# Reading a nanobody interface with a GatB/YqeY domain protein

The target is a GatB/YqeY domain-containing protein from Bacillota, and the sequence here may be just one domain of it.

Target sequence: MDIEKITGELERSGKADKLRELADSEDCRALGAMLDAATVAKAVASGDSSAIGGILRQVLSTEEGKRVAQKINEAMK

The binder is a 122-residue nanobody (VHH), numbered sequentially along its chain rather than by an antibody scheme.

Starting sequence: QVQLQESGGGSVQAGGSLKLSCAASGRPLSDYTMGWFRQAPGQDREFVATILRGGVTFYADSVKGRFTISRDNAKNTGYLQMNSLKPEDTAVYYCAASRLLVTTNIGNFDYWGQGTQVTVSS

Computed backbone of the complex, before any changes:
């Protein structure tokens, strides 16, 4: 399965460490507290792109979401 | 504290329509995820529909295609349009609000109305 290949490429490129640090951040914890993980997982599993896009828009309307998005963009350079 | 009050319930024959309203006061409804739940006699309260702050909607499978949740932020009021009603839709309907950005889980709704009865006869 290609998941292990993708994970290995992130480790080799050094981006996995940056993404792990971000996942443990105060901003990610704050976002997690605003979201019902089961509801988000259901939208993702169903492939409902309208619901996923709407959730993302709401996340990006928060200061926490904007900061996380900026940090992800920096880590992926 | 947001306060919620439902209205628009009543009796209707199967195949009919009703539109429920949920008037909010104390705080803007636009600050919340809003939902509708229902409870039939002898049953647990169950999820019907939610509308997120940004307008994305979720529905229980049993009502999808027949019910439409909406809100009018200018009137500080949420709505549930119920079409093609069936006897199994008979229940007390509650509006509810959550501070979470995204949820359909009853346990995440902290603010509740008193409920309005909907009765659908054969």
């Amino acid at each position: 399965m290609d998941i292990e290949k993708i994970t290995g490429e992130l480790e080799r490129s050094g981006k996995a460490d940056k993404l792990r640090e971000l996942a443990d951040s105060e901003d990610c914890r704050a976002l997690g507290a605003m979201l019902d993980a089961a509801t988000v997982a259901k939208a993702v599993a169903s492939g409902d792109s309208s619901a996923i896009g709407g959730i993302l828009r709401q996340v990006l309307s928060t200061e926490e979401g904007k900061r996380v998005a900026q940090k992800i963009n920096e880590a992926m350079k | 504290q947001v306060q919620l009050q439902e209205s628009g319930g009543g009796s209707v024959q199967a195949g009919g329509s009703l539109k429920l309203s949920c008037a909010a006061s104390g705080r803007p409804l636009s600050d919340y995820t809003m939902g509708w739940f229902r409870q039939a006699p002898g049953q647990d309260r169950e999820f019907v529909a939610t509308i997120l702050r940004g307008g994305v909607t979720f529905y229980a499978d049993s009502v999808k295609g027949r019910f439409t949740i909406s809100r009018d932020n200018a009137k500080n009021t949420g709505y549930l349009q119920m079409n093609s009603l069936k006897p199994e839709d008979t229940a007390v309907y509650y509006c509810a609000a959550s501070r979470l950005l995204v949820t359909t889980n009853i346990g995440n709704f902290d603010y509740w109305g008193q409920g309005t009865q909907v009765t659908v006869s054969s």

The target's site is mostly helical, covering A33, M34, T39, V40, S50, A51, G54, I55, Q58 and V59, with L35, D36 and T62 in loops. At the start, the nanobody's CDR2 lies mainly against A51 to Q58, and its CDR3 mainly against M34 to T39.

All structures here are predicted, and the binding verdicts are computed from their interfaces, not measured. Each mutant is built from and compared with the incumbent, the best design so far.

## 1. V102F

What does phenylalanine do at this CDR3 position?

Prediction: V102F is less likely to bind, by the model. The valine nestles against the target's L35, T39 and I55 while its backbone hydrogen-bonds to that of D36. The mutant has no reliable pose, suggesting that a ring is too bulky here.

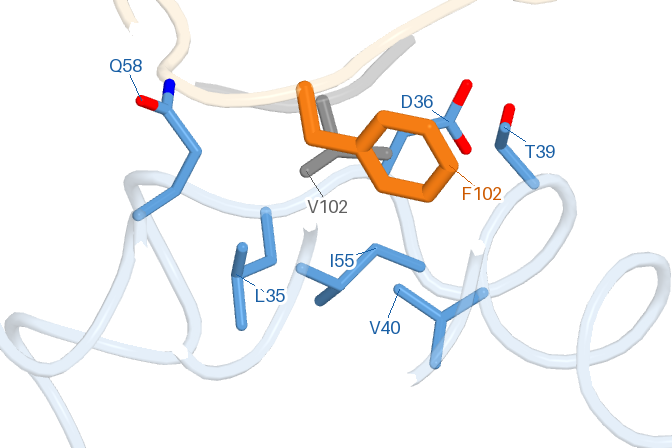
V102F near the target's L35, D36, T39 and I55, with the old side chain gray, the new one orange and target residues blue. Here and below, any dashes link polar atoms that lie close in one sampled model; the text counts only contacts that most of the models share.

## 2. T104H

How does histidine compare with threonine further along CDR3?

Prediction: T104H is expected to bind about as well, so the incumbent stays. Histidine preserves the backbone and side-chain hydrogen bonding to the target's T39 and rests against T39 and K42. Elsewhere, binder F58 reaches target A43 and binder N108 bonds to target D36, without net benefit.

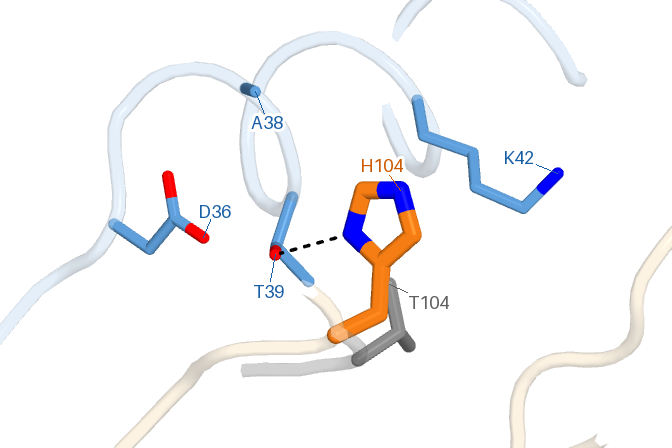
T104H beside the target's D36, A38, T39 and K42.

## 3. V56R

What follows from putting arginine at this CDR2 position?

Prediction: V56R is predicted to impair binding. The valine lies against the target's G54, but the mutant cannot be placed with confidence. A long, positive side chain may be unwelcome near the target's R57.

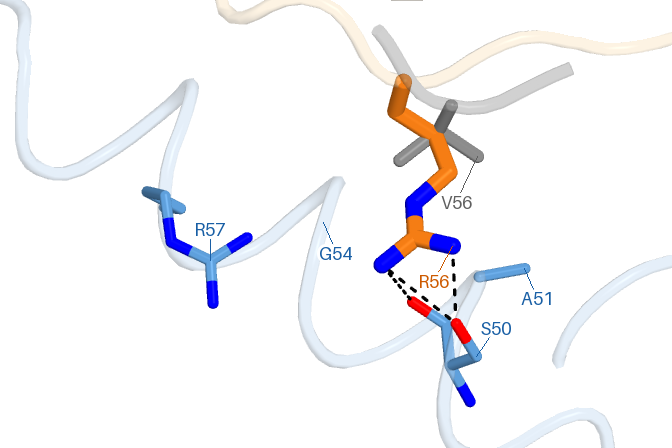
V56R with the target's S50, A51, G54 and R57.

## 4. F58W

Does a larger aromatic ring in CDR2 matter?

Prediction: F58W leaves predicted binding about level and is not kept. Either ring covers the target's T39, A51 and I55. Binder N105 and N108 gain hydrogen bonds to target D36, while binder T104 loses its side-chain bond to T39, changes that may offset each other.

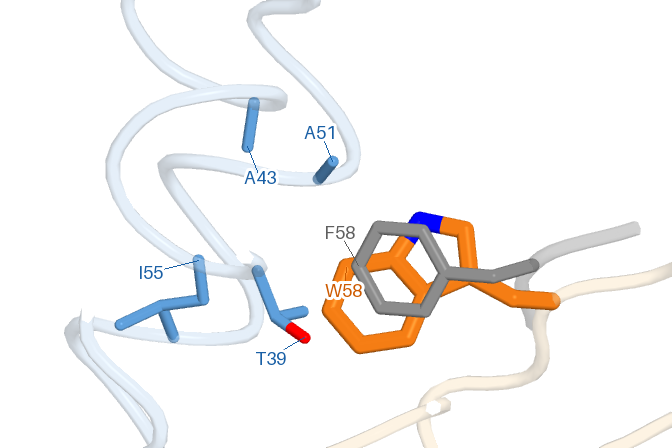
F58W facing the target's T39, A43, A51 and I55.

## 5. V56Q

How does glutamine fare at position 56?

Prediction: V56Q is expected to be a stronger binder and becomes the incumbent. Glutamine keeps the contact with the target's G54 and extends to A51. It plausibly offers reach without arginine's charge, and its amide suits a partly exposed surface.

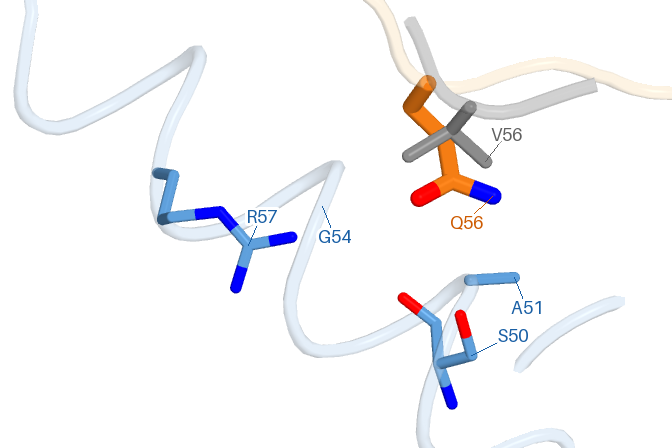
V56Q alongside the target's S50, A51, G54 and R57.

## 6. L52I+N105T

What comes of pairing a CDR2 replacement with one in CDR3?

Prediction: L52I+N105T is predicted to improve binding, and both replacements carry forward. In the previous incumbent, L52 only grazes the target's Q58, and N105 only grazes its D36 and T39. Now I52 sits against Q58 and T105 hydrogen-bonds to D36, whose carboxylate is a natural partner for a hydroxyl. Because they arrive together, neither can be credited alone.

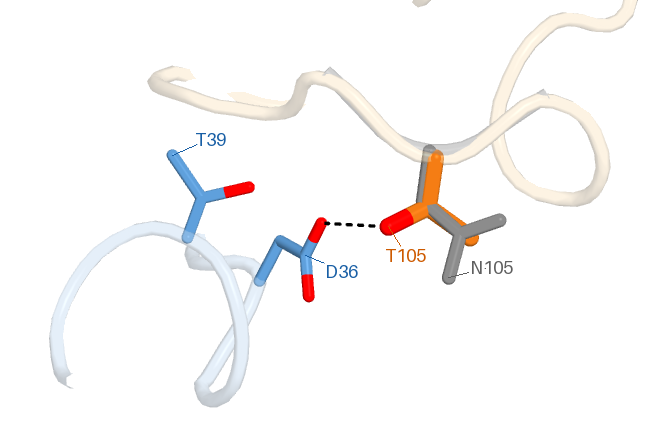
The N105T replacement near the target's D36 and T39.

## 7. T104L

What is the effect of leucine at position 104?

Prediction: By the model, T104L is far less likely to bind. Leucine touches the target's T39 and retains the backbone hydrogen bond, but its side chain cannot form one. Since histidine keeps that bond and is tolerated, the polar contact probably matters.

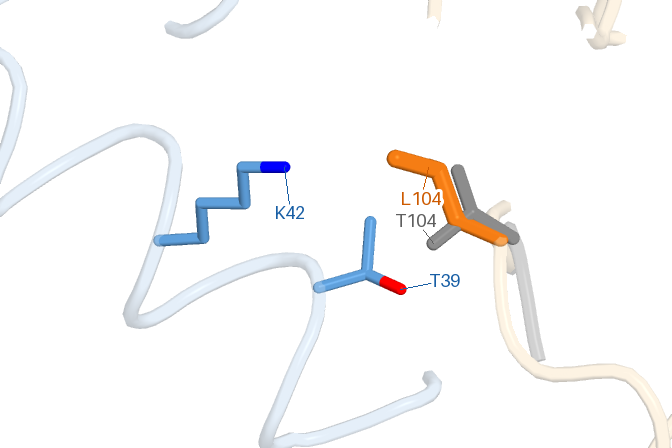
T104L next to the target's T39 and K42.

## 8. T104W

And tryptophan at the same position?

Prediction: T104W is expected to be a much weaker binder. Threonine's hydrogen bonding to the target's T39 gives way to an uncertain pose. Tryptophan has a hydrogen-bond donor, but its double ring is probably too large to use it here.

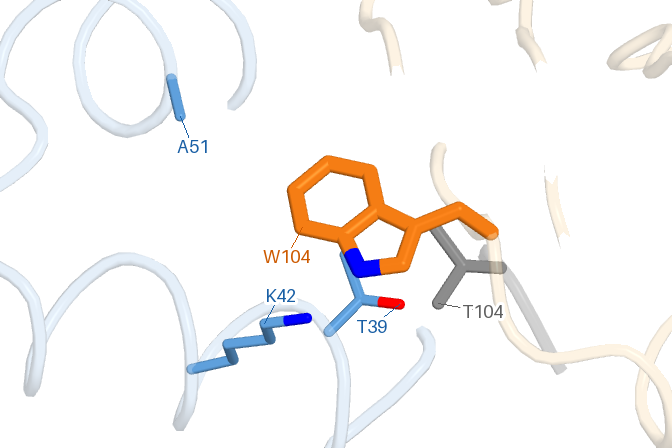
T104W with the target's T39, K42 and A51.

## 9. Q56V

What happens if position 56 returns to valine?

Prediction: Q56V is predicted to impair binding, so glutamine stays. Both side chains now touch the target's A51 and G54, leaving the difference unexplained by contacts. Still, the preference for glutamine holds in a second background.

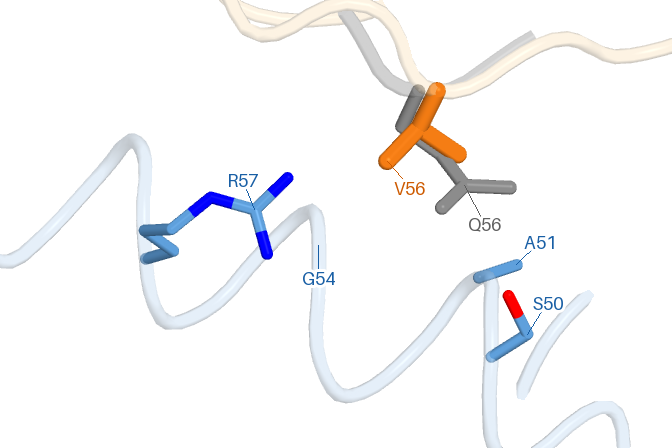
Q56V near the target's S50, A51, G54 and R57.

## 10. V102W

How does position 102 respond to tryptophan?

Prediction: The model makes V102W far less likely to bind. Valine fits among the target's L35, T39 and I55, whereas this mutant finds no dependable placement. With the phenylalanine result, that points to a tight space where bulk may also disturb the backbone pairing with target D36.

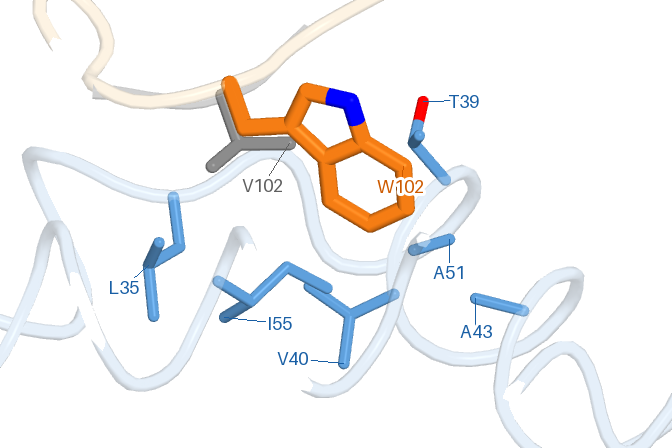
V102W among the target's L35, T39, V40, A43, A51 and I55.

## 11. L101V

What does a shorter hydrophobic side chain do at this CDR3 position?

Prediction: L101V is predicted to impair binding severely. Valine keeps the backbone hydrogen bond with the target's M34 and still meets M34, L35 and Q58, but it no longer reaches T62. Leucine's extra length appears necessary to fill this patch.

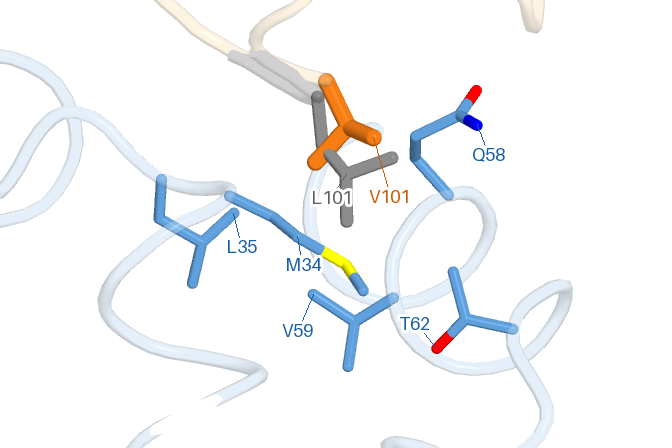
L101V facing the target's M34, L35, Q58, V59 and T62.

## 12. I52V

Does one methyl group at position 52 make a difference?

Prediction: I52V is expected to be a far weaker binder. Valine still contacts the target's Q58, yet binder F58 loses target I55, and binder V102 loses target L35. Isoleucine may therefore help hold neighboring side chains in place across both loops.

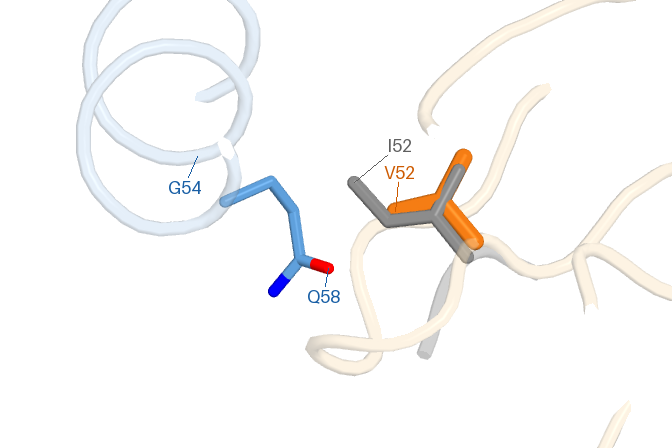
I52V beside the target's G54 and Q58.

## 13. F58N

How does a small polar residue fare at position 58?

Prediction: F58N is much less likely to bind, by the model. Phenylalanine spans the target's T39, A51 and I55, and with asparagine no trustworthy pose emerges. As tryptophan is tolerated, this largely nonpolar patch seems to need a broad hydrophobic cover.

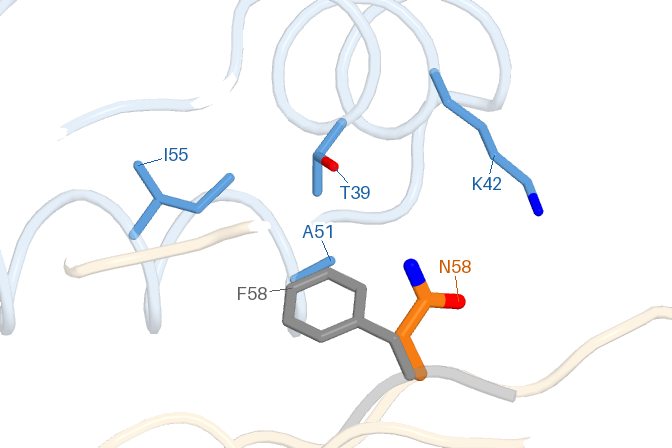
F58N with the target's T39, K42, A51 and I55.

## 14. R53I

What about exchanging this CDR2 arginine for isoleucine?

Prediction: A weaker binder is expected from R53I, and it is dropped. Both residues merely brush the target's Q58, so the contacts do not explain the decline. A branched side chain may restrict the loop's shape.

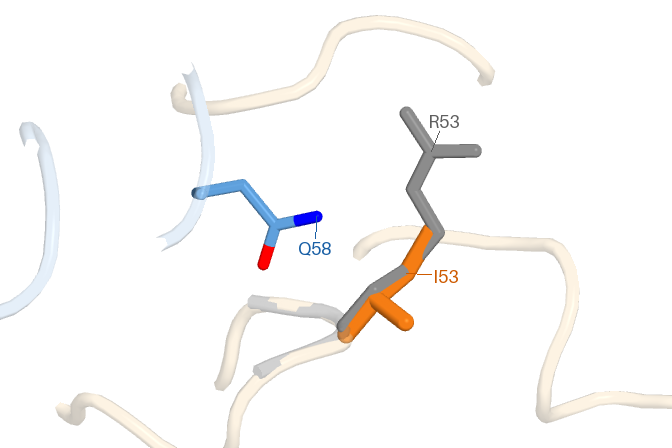
R53I near the target's Q58.

## 15. R53G

What if position 53 has no side chain at all?

Prediction: R53G is more likely to bind, by the model, and takes over as incumbent. Glycine also makes only marginal contact with the target's Q58, but binder L101 now reaches target V59. Backbone freedom may let the loops settle more closely, which would also fit isoleucine's poorer showing.

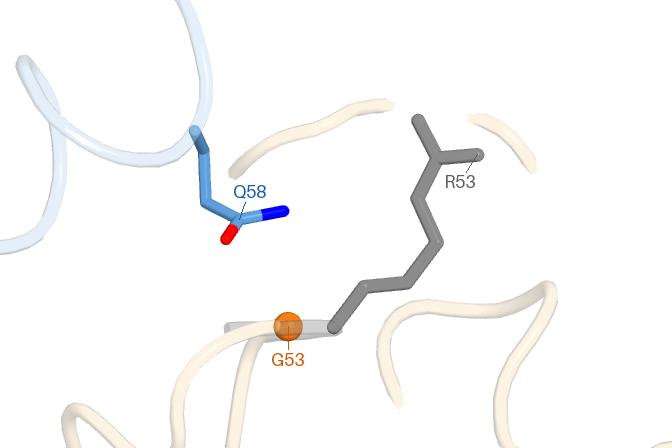
R53G near the target's Q58.

## 16. D31E

Does lengthening an acidic side chain in CDR1 change anything?

Prediction: D31E leaves expected binding essentially unchanged and is not adopted. Neither residue makes lasting contact with the target. Binder L101 loses its contact with target V59 at no evident cost, so that contact alone may not explain the previous gain.

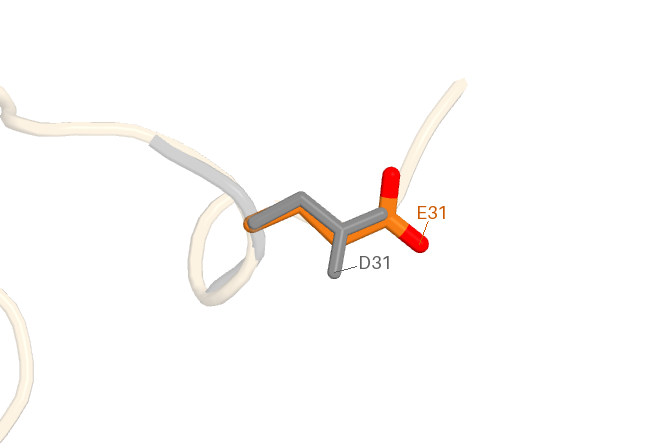
D31E, with no target residue close enough to be drawn.

## What this target wants

The best design is L52I+R53G+V56Q+N105T. It is predicted to bind far better than the start, with moderate confidence in the modelled interface.

Final sequence: QVQLQESGGGSVQAGGSLKLSCAASGRPLSDYTMGWFRQAPGQDREFVATIIGGGQTFYADSVKGRFTISRDNAKNTGYLQMNSLKPEDTAVYYCAASRLLVTTTIGNFDYWGQGTQVTVSS

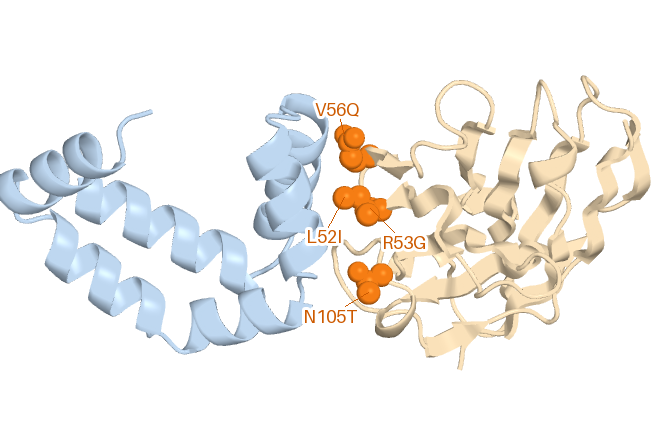
The whole final complex, with the target pale blue, the binder pale orange and side chains that differ from the start as orange spheres.

In CDR3, the predictions favor a close hydrophobic fit beside polar contacts. Binder L101 and V102 pair their backbones with the target's M34 and D36, with leucine long enough to reach target T62 and valine compact enough to sit against L35 and I55. Position 104 suits a modest-sized hydrogen-bonding partner for target T39, either threonine or histidine. Binder L100 lies against M34 and D36, and T103 and T105 hydrogen-bond to D36, though none of these three is tested alone.

In CDR2, they favor isoleucine at 52 against the target's Q58, glycine at 53 and an aromatic ring at 58 over target A51 and I55. Glutamine is preferred at 56, where in the final model it also hydrogen-bonds to target S50.

The predictions argue against aromatic bulk at 102, leucine or tryptophan at 104, shortening 52 or 101 to valine, isoleucine at 53, arginine at 56 and a small polar residue at 58.